Mutating a nanobody against a DUF4367 domain-containing protein

The surface this nanobody covers belongs to a DUF4367 domain-containing protein from Qingrenia yutianensis. It runs from the N-terminal segment and its short strand, across strands bearing aromatic and charged side chains, to loops with several acidic residues. All structures and binding effects described here are inferred by computation, not observed in experiments.

Target sequence: MQIPNPLVEYKTVDEAKNTLSFDAPVPTFVPDGYKIDYVGTIAGETLQIFYKNGKNEIVFRAAKGSDDISGDYNVYKNTKTVSVNGTDAKYRENVETSGAVWTKDGLTFSVYADTVISEKDASDIIASVK

Starting nanobody: QVQLQESGGGLVQAGGSLRLSCAVSGSISSASTLGWYRQAPGKQREFVASIAGSFLKKYRDSVKGRFTISRDNAKNTVYLQMNSLKPEDTAVYYCNALNYVKAGSDEEYDYWGQGTQVTVSS

Computed backbone of the complex, before any changes:
Amino acid sequence: MQIPNPLVEYKTVDEAKNTLSFDAPVPTFVPDGYKIDYVGTIAGETLQIFYKNGKNEIVFRAAKGSDDISGDYNVYKNTKTVSVNGTDAKYRENVETSGAVWTKDGLTFSVYADTVISEKDASDIIASVK
Amino acid sequence: QVQLQESGGGLVQAGGSLRLSCAVSGSISSASTLGWYRQAPGKQREFVASIAGSFLKKYRDSVKGRFTISRDNAKNTVYLQMNSLKPEDTAVYYCNALNYVKAGSDEEYDYWGQGTQVTVSS
Repeated sequence: MQIPNPLVEYKTVDEAKNTLSFDAPVPTFVPDGYKIDYVGTIAGETLQIFYKNGKNEIVFRAAKGSDDISGDYNVYKNTKTVSVNGTDAKYRENVETSGAVWTKDGLTFSVYADTVISEKDASDIIASVK
Repeated sequence: QVQLQESGGGLVQAGGSLRLSCAVSGSISSASTLGWYRQAPGKQREFVASIAGSFLKKYRDSVKGRFTISRDNAKNTVYLQMNSLKPEDTAVYYCNALNYVKAGSDEEYDYWGQGTQVTVSS
């Protein structure tokens, strides 16, 4: 019995995008200090980008469909809907983790951080996904 | 090459706690997924918990709220804190690593430990 390799790393965002069956929009804004640390695909279906600023991470994911693909099962204290350019996103945060999930044009997205990045920063990232 | 070694299993009364450790030797990406699976006699191996990167945690529904996965990258170790143990938690627990591979590589990416026995008595 074989478990498929779900995780493949690419050198660039464009290289990873070119392996997918859809045109994956990606963030053009991340908070100051964050740089791409890893770009890859999950199971050939989901684009994943890790950004790091030394100590902290932001993880972006994009795939076809409408399911929550964040991989996030943390318990959240605050949950609210934020509207970004006519798209509603579900923003969530607790004392250690924050992020958002949303869908647009048949694609599903998530952005999550291992720190509280605020709903403002989350909204700015969401607005920059193109 | 990556190797995984579990420890911390044993016999415990129902309601008790155990903490499993998995020492990871070799090079593994901080973006990899580490996890725990378990297998009881006569049953298929089943997912228990996983952690992607440093913070994206998933749990099997039956252990959610009782088990906590964590990862210490400085020690290259993943942990499973098991609280409120029940007889149905009895199994061999396996550490798993799903490492990233570079595109075009034929490197191995799916690693398993040898397992540690957890027995929960009623």

Numbering is sequential along each chain and follows no antibody scheme. Every mutation is in the nanobody, and each design is compared with the template, the best design so far, from which it is made.

The first design changes valine 101 to tyrosine in CDR3. The valine rests against target Asn5, while its backbone pairs with those of target Leu7 and Glu9. The design is inferior by the score, and the template stays. No reliable binding pose emerges; perhaps the ring is too bulky beside the paired backbones.

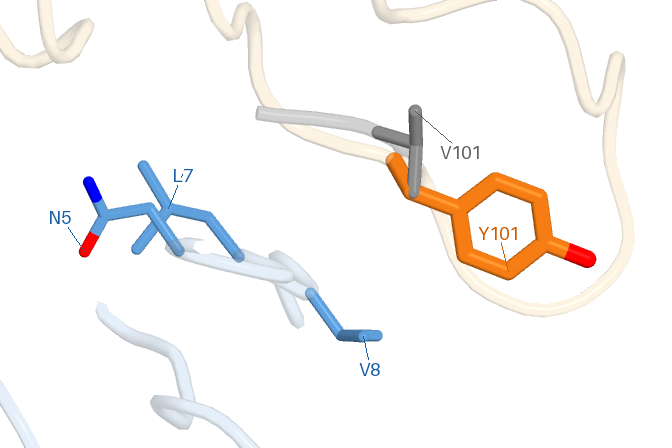
Valine 101 to tyrosine near target Asn5, Leu7 and Val8, with the old side chain gray, the new one orange and target residues blue. Throughout, dashed lines are the polar contacts of just the one model drawn; the discussion ignores those that don't recur across predictions.

Next comes tyrosine 100 to arginine, replacing a ring that lies against target Leu7, Glu9 and Tyr38. This is expected to enhance affinity, and the design becomes the template. Arginine keeps those contacts and adds a salt bridge to Glu9. Its long stem probably stands in for the ring while its charged tip complements the acid.

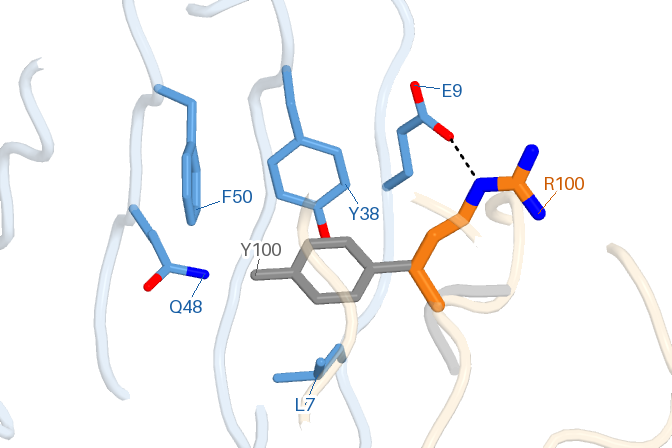
Tyrosine 100 to arginine, with target Leu7, Glu9 and Tyr38.

One design combines phenylalanine 55 to lysine, valine 101 to asparagine and aspartate 110 to leucine. In CDR2, Phe55 sits among target Glu57, Val59, Thr97, Tyr112, Ala113 and Asp114. Val101 supplies backbone pairing, and Asp110 has no lasting contact. The combination is superior by the score, so all three mutations carry forward.

The new Lys55 forms a salt bridge with target Glu96 and hydrogen-bonds to the backbone of Asp114, while still lying against Thr97 and Tyr112. The nanobody's Asn101 keeps the pairing and adds a hydrogen bond to target Asn5, and Leu110 makes no steady contact. Lysine plausibly suits this acidic patch, but no single mutation can be given the credit.

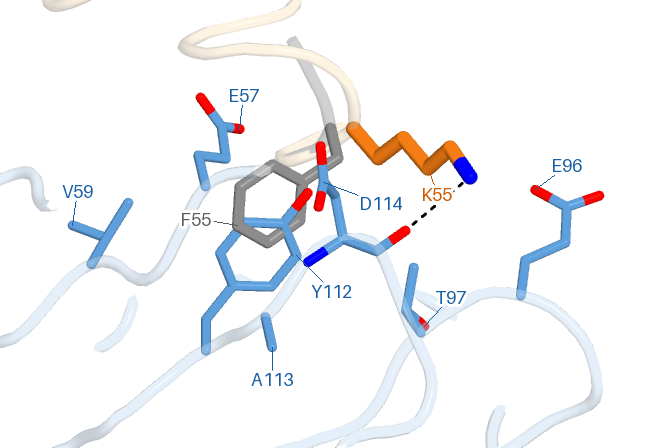
Phenylalanine 55 to lysine, with target Glu57, Glu96, Thr97, Tyr112 and Asp114.

Lysine 102 to proline alters a CDR3 residue that only grazes target Val8 and Glu9. It is expected to reduce affinity greatly and is dropped. Proline grazes the same residues, while the nanobody's Ser30 loses its hydrogen bond to target Lys52. The local contacts do not explain so large an effect.

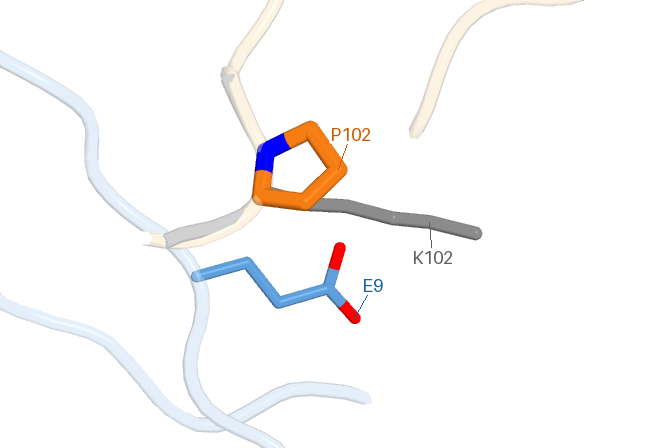
Lysine 102 to proline beside target Glu9.

The next design changes leucine 56 to glycine, arginine 100 to lysine and tyrosine 109 to leucine. Leu56 touches target Asp72 and Tyr112, Arg100 bridges to target Glu9, and Tyr109 rests on target Asn5 and bonds to the Ile3 backbone. Far inferior by the score, the design is set aside. It has no dependable pose, possibly because packing is removed from CDR2 and CDR3 at once.

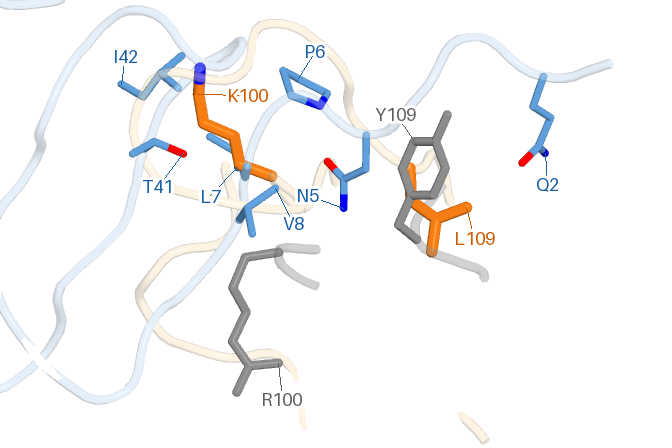
Arginine 100 to lysine and tyrosine 109 to leucine, laid onto the template's pose near target Asn5, Pro6 and Leu7.

Serine 30 to glutamine and alanine 31 to glutamate, both in CDR1, come with leucine 56 to alanine. Ser30 hydrogen-bonds to target Asp37 and Lys52, Ala31 nestles against target Tyr38 and Phe50, and Leu56 meets target Asp72 and Tyr112. A large reduction in affinity is expected, and none is kept. The nanobody cannot be placed with confidence. Crowding a charged glutamate against aromatic rings is one possible cause.

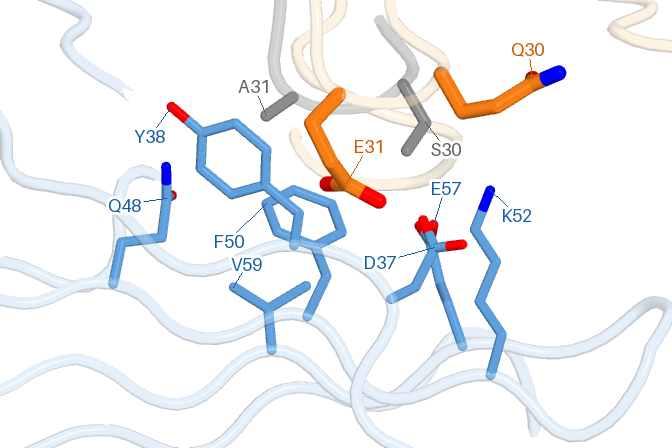
Serine 30 to glutamine and alanine 31 to glutamate, laid onto the template's pose near target Asp37, Tyr38, Phe50 and Lys52.

Arginine 100 to histidine revisits the side chain that contacts target Leu7 and Tyr38 and pairs with Glu9. By the score this is far inferior, so arginine stays. Histidine keeps the packing but offers Glu9 a hydrogen bond in place of the salt bridge. Being shorter and mostly neutral, it probably complements the acid less well.

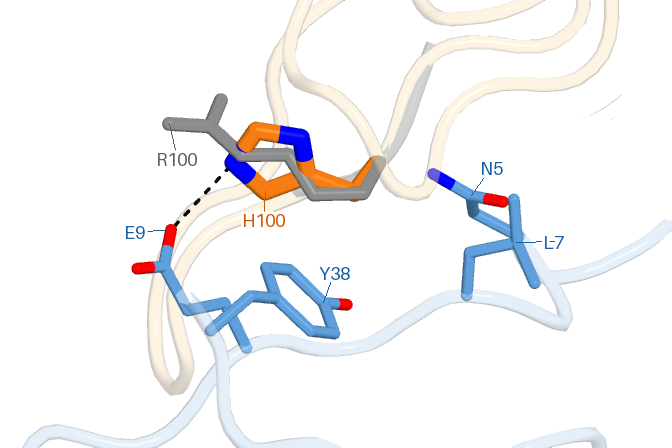
Arginine 100 to histidine, with target Leu7, Glu9 and Tyr38.

In CDR1, threonine 33 to isoleucine replaces a residue that scarcely reaches target Leu7. The design is superior by the score and becomes the template. Isoleucine settles against that leucine, probably because it is larger and more hydrophobic. Elsewhere, the nanobody's Ser30 gains contact with target Phe50, and its Tyr109 with target Gln2 and Pro4.

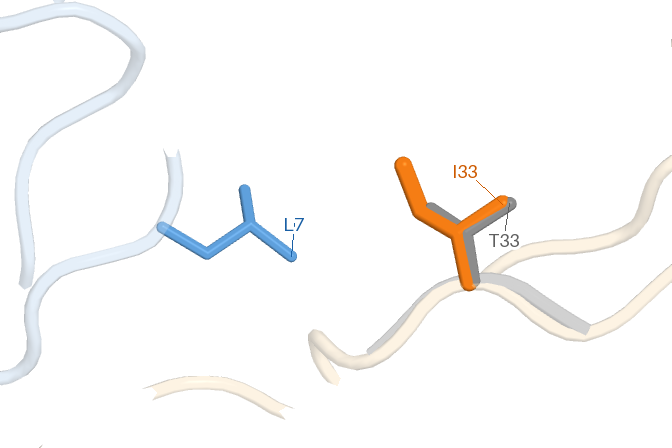
Threonine 33 to isoleucine beside target Leu7.

Alanine 52 to threonine changes a CDR2 residue with no persistent target contact. The mutation is expected to reduce affinity sharply and is not retained. Threonine makes no steady contact either, but the nanobody's hydrogen bonds shift: Ser54 loses side-chain bonds to target Glu57 and Asp114, and Ser30 trades target Lys52 for Glu57. This suggests an indirect effect on the loops in this setting.

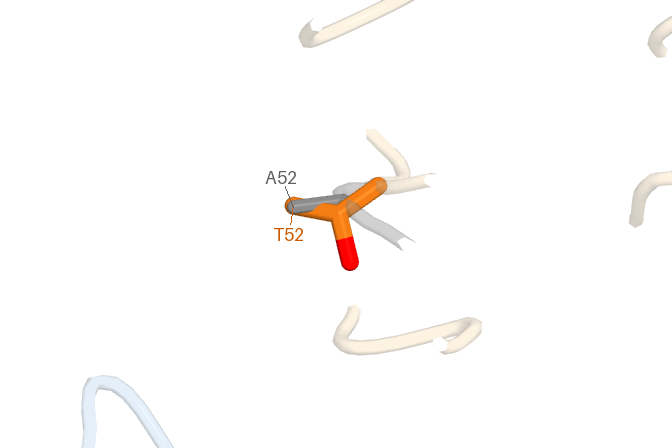
Alanine 52 to threonine, with no target residue near enough to draw.

Alanine 52 to threonine is then joined by tyrosine 59 to proline and lysine 102 to proline. Ala52 and Tyr59 lack steady contacts, and Lys102 brushes target Val8 and Glu9. The result is about level by the score, leaving the template unchanged. Thr52 just reaches target Phe50, Pro59 skims target Tyr73, and Pro102 keeps the lysine's faint contacts. These do not explain why two individually costly mutations are tolerated here.

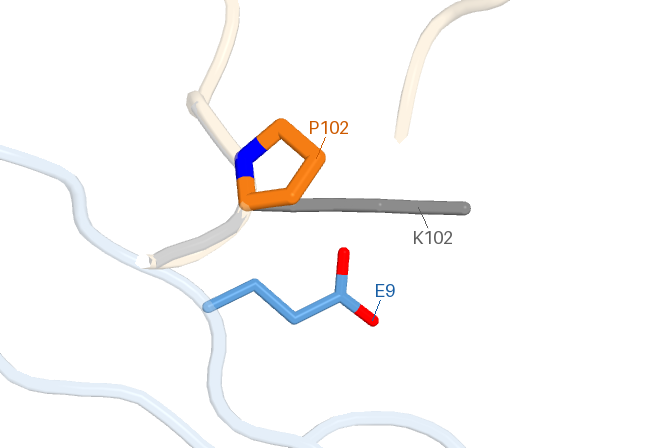
Lysine 102 to proline, drawn with target Glu9.

Tyrosine 59 to proline now appears alone, again replacing a residue with no stable hold on the target. It proves far inferior by the score and is discarded. No trustworthy pose results. Proline may strain the nanobody's backbone, although the preceding design suggests that any such cost depends on the other residues present.

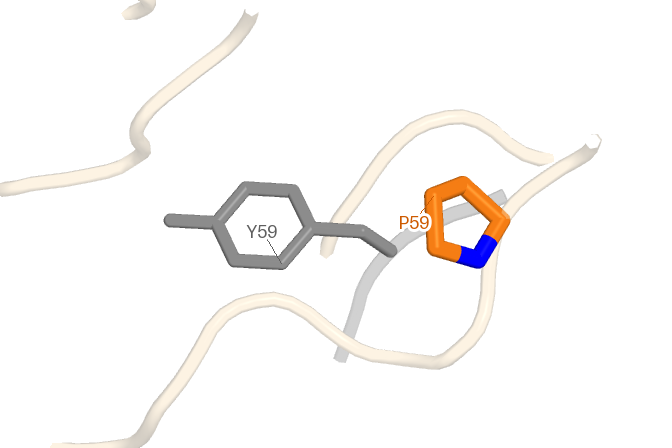
Tyrosine 59 to proline, laid onto the template's pose, with no target residue close enough to show.

Another design groups alanine 52 to threonine, lysine 102 to proline and glutamate 108 to proline. Ala52 has no regular partner, Lys102 lightly touches target Val8 and Glu9, and Glu108 grazes target Gln2. Together they are expected to reduce affinity greatly, and the template stands. The pose is uncertain; two prolines might restrict CDR3 too much.

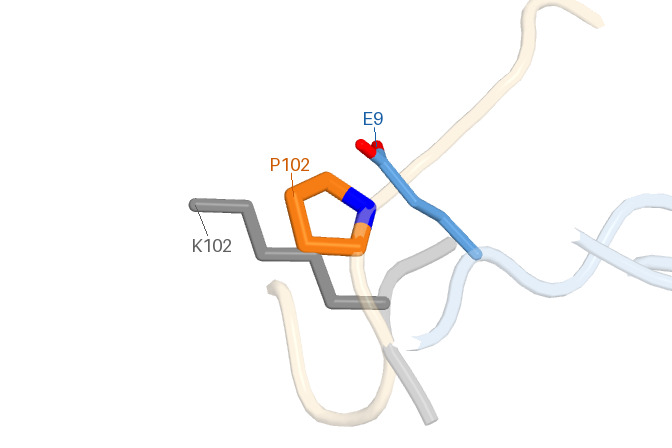
Lysine 102 to proline next to target Glu9.

Tyrosine 109 to asparagine replaces a side chain that lies along target Gln2, Pro4 and Asn5 and hydrogen-bonds to the Ile3 backbone. The design is inferior by the score, so tyrosine remains. Asparagine makes only a backbone hydrogen bond to Asn5. Despite some gains elsewhere, the nanobody's Leu98 loses target Pro6 and Leu7, and its Arg100 also loses Leu7. The ring seems to help seat CDR3 against the target's N-terminus.

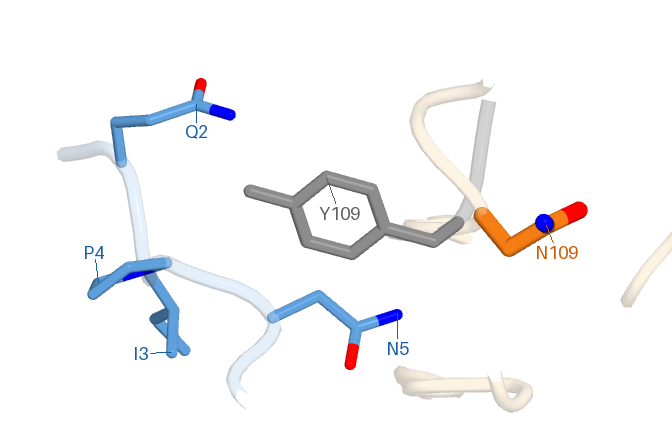
Tyrosine 109 to asparagine, with target Gln2, Ile3, Pro4 and Asn5.

Serine 30 to lysine changes a residue that touches target Phe50 and hydrogen-bonds to Lys52. Reduced affinity is expected, and serine is kept. The new lysine loses both interactions and lies close to target Lys52, where the positive charges probably repel.

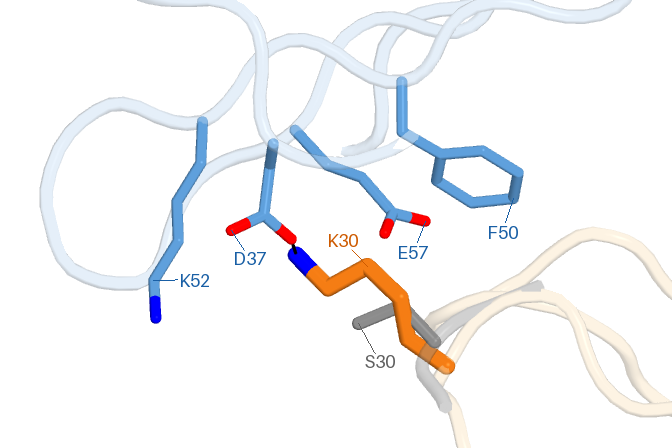
Serine 30 to lysine, with target Asp37, Phe50, Lys52 and Glu57.

Serine 54 to threonine is combined with arginine 100 to lysine and tyrosine 109 to proline. Ser54 hydrogen-bonds to target Glu57 and Asp114, Arg100 pairs with target Glu9, and Tyr109 covers the target's N-terminal segment. This design is far inferior by the score and is not adopted. No convincing pose is found. Losing the tyrosine ring may contribute, but the effects cannot be separated.

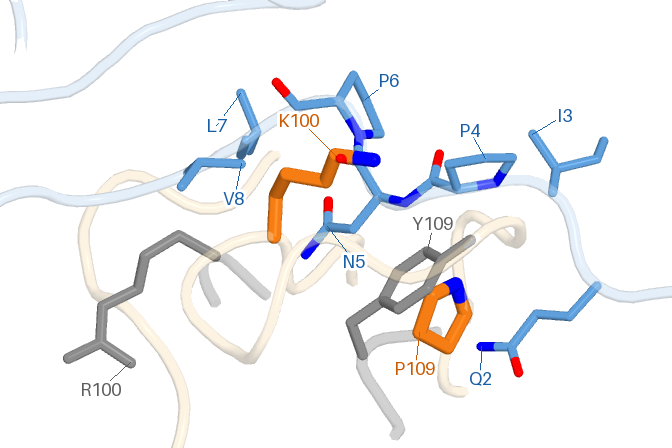
Arginine 100 to lysine and tyrosine 109 to proline, laid onto the template's pose along target Gln2 to Val8.

The best design overall, far superior to the start by the score, has a confidently predicted interface. It carries threonine 33 to isoleucine, phenylalanine 55 to lysine, tyrosine 100 to arginine, valine 101 to asparagine and aspartate 110 to leucine.

Final nanobody: QVQLQESGGGLVQAGGSLRLSCAVSGSISSASILGWYRQAPGKQREFVASIAGSKLKKYRDSVKGRFTISRDNAKNTVYLQMNSLKPEDTAVYYCNALNRNKAGSDEEYLYWGQGTQVTVSS

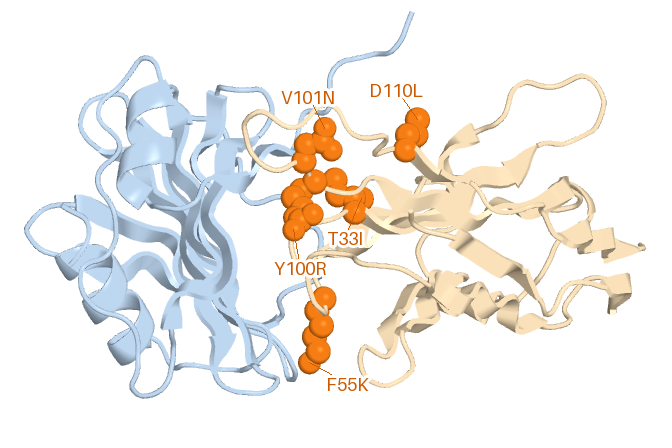
The final complex, with the target pale blue, the nanobody pale orange and side chains that differ from the start as orange spheres.

The predictions favor a nanobody whose backbone at positions 101 and 103 pairs with the target strand bearing Leu7 and Glu9. Around that pairing, they favor arginine at 100 for target Glu9, hydrophobic isoleucine at 33 for target Leu7, and tyrosine at 109 along the target's N-terminus. Lysine at 55, facing the acidic patch, and asparagine at 101 are supported only as part of a combination. The favored interface also keeps the nanobody's small Ser30 and Ala31 near target Phe50, its hydrogen-bonding Ser54, and its Leu56 against target Tyr112.

The predictions disfavor lysine at 30, histidine at 100, tyrosine at 101 and asparagine at 109. Threonine at 52 and proline at 59 or 102 are each costly alone, though tolerated all together, so even positions with little target contact need to be judged in context.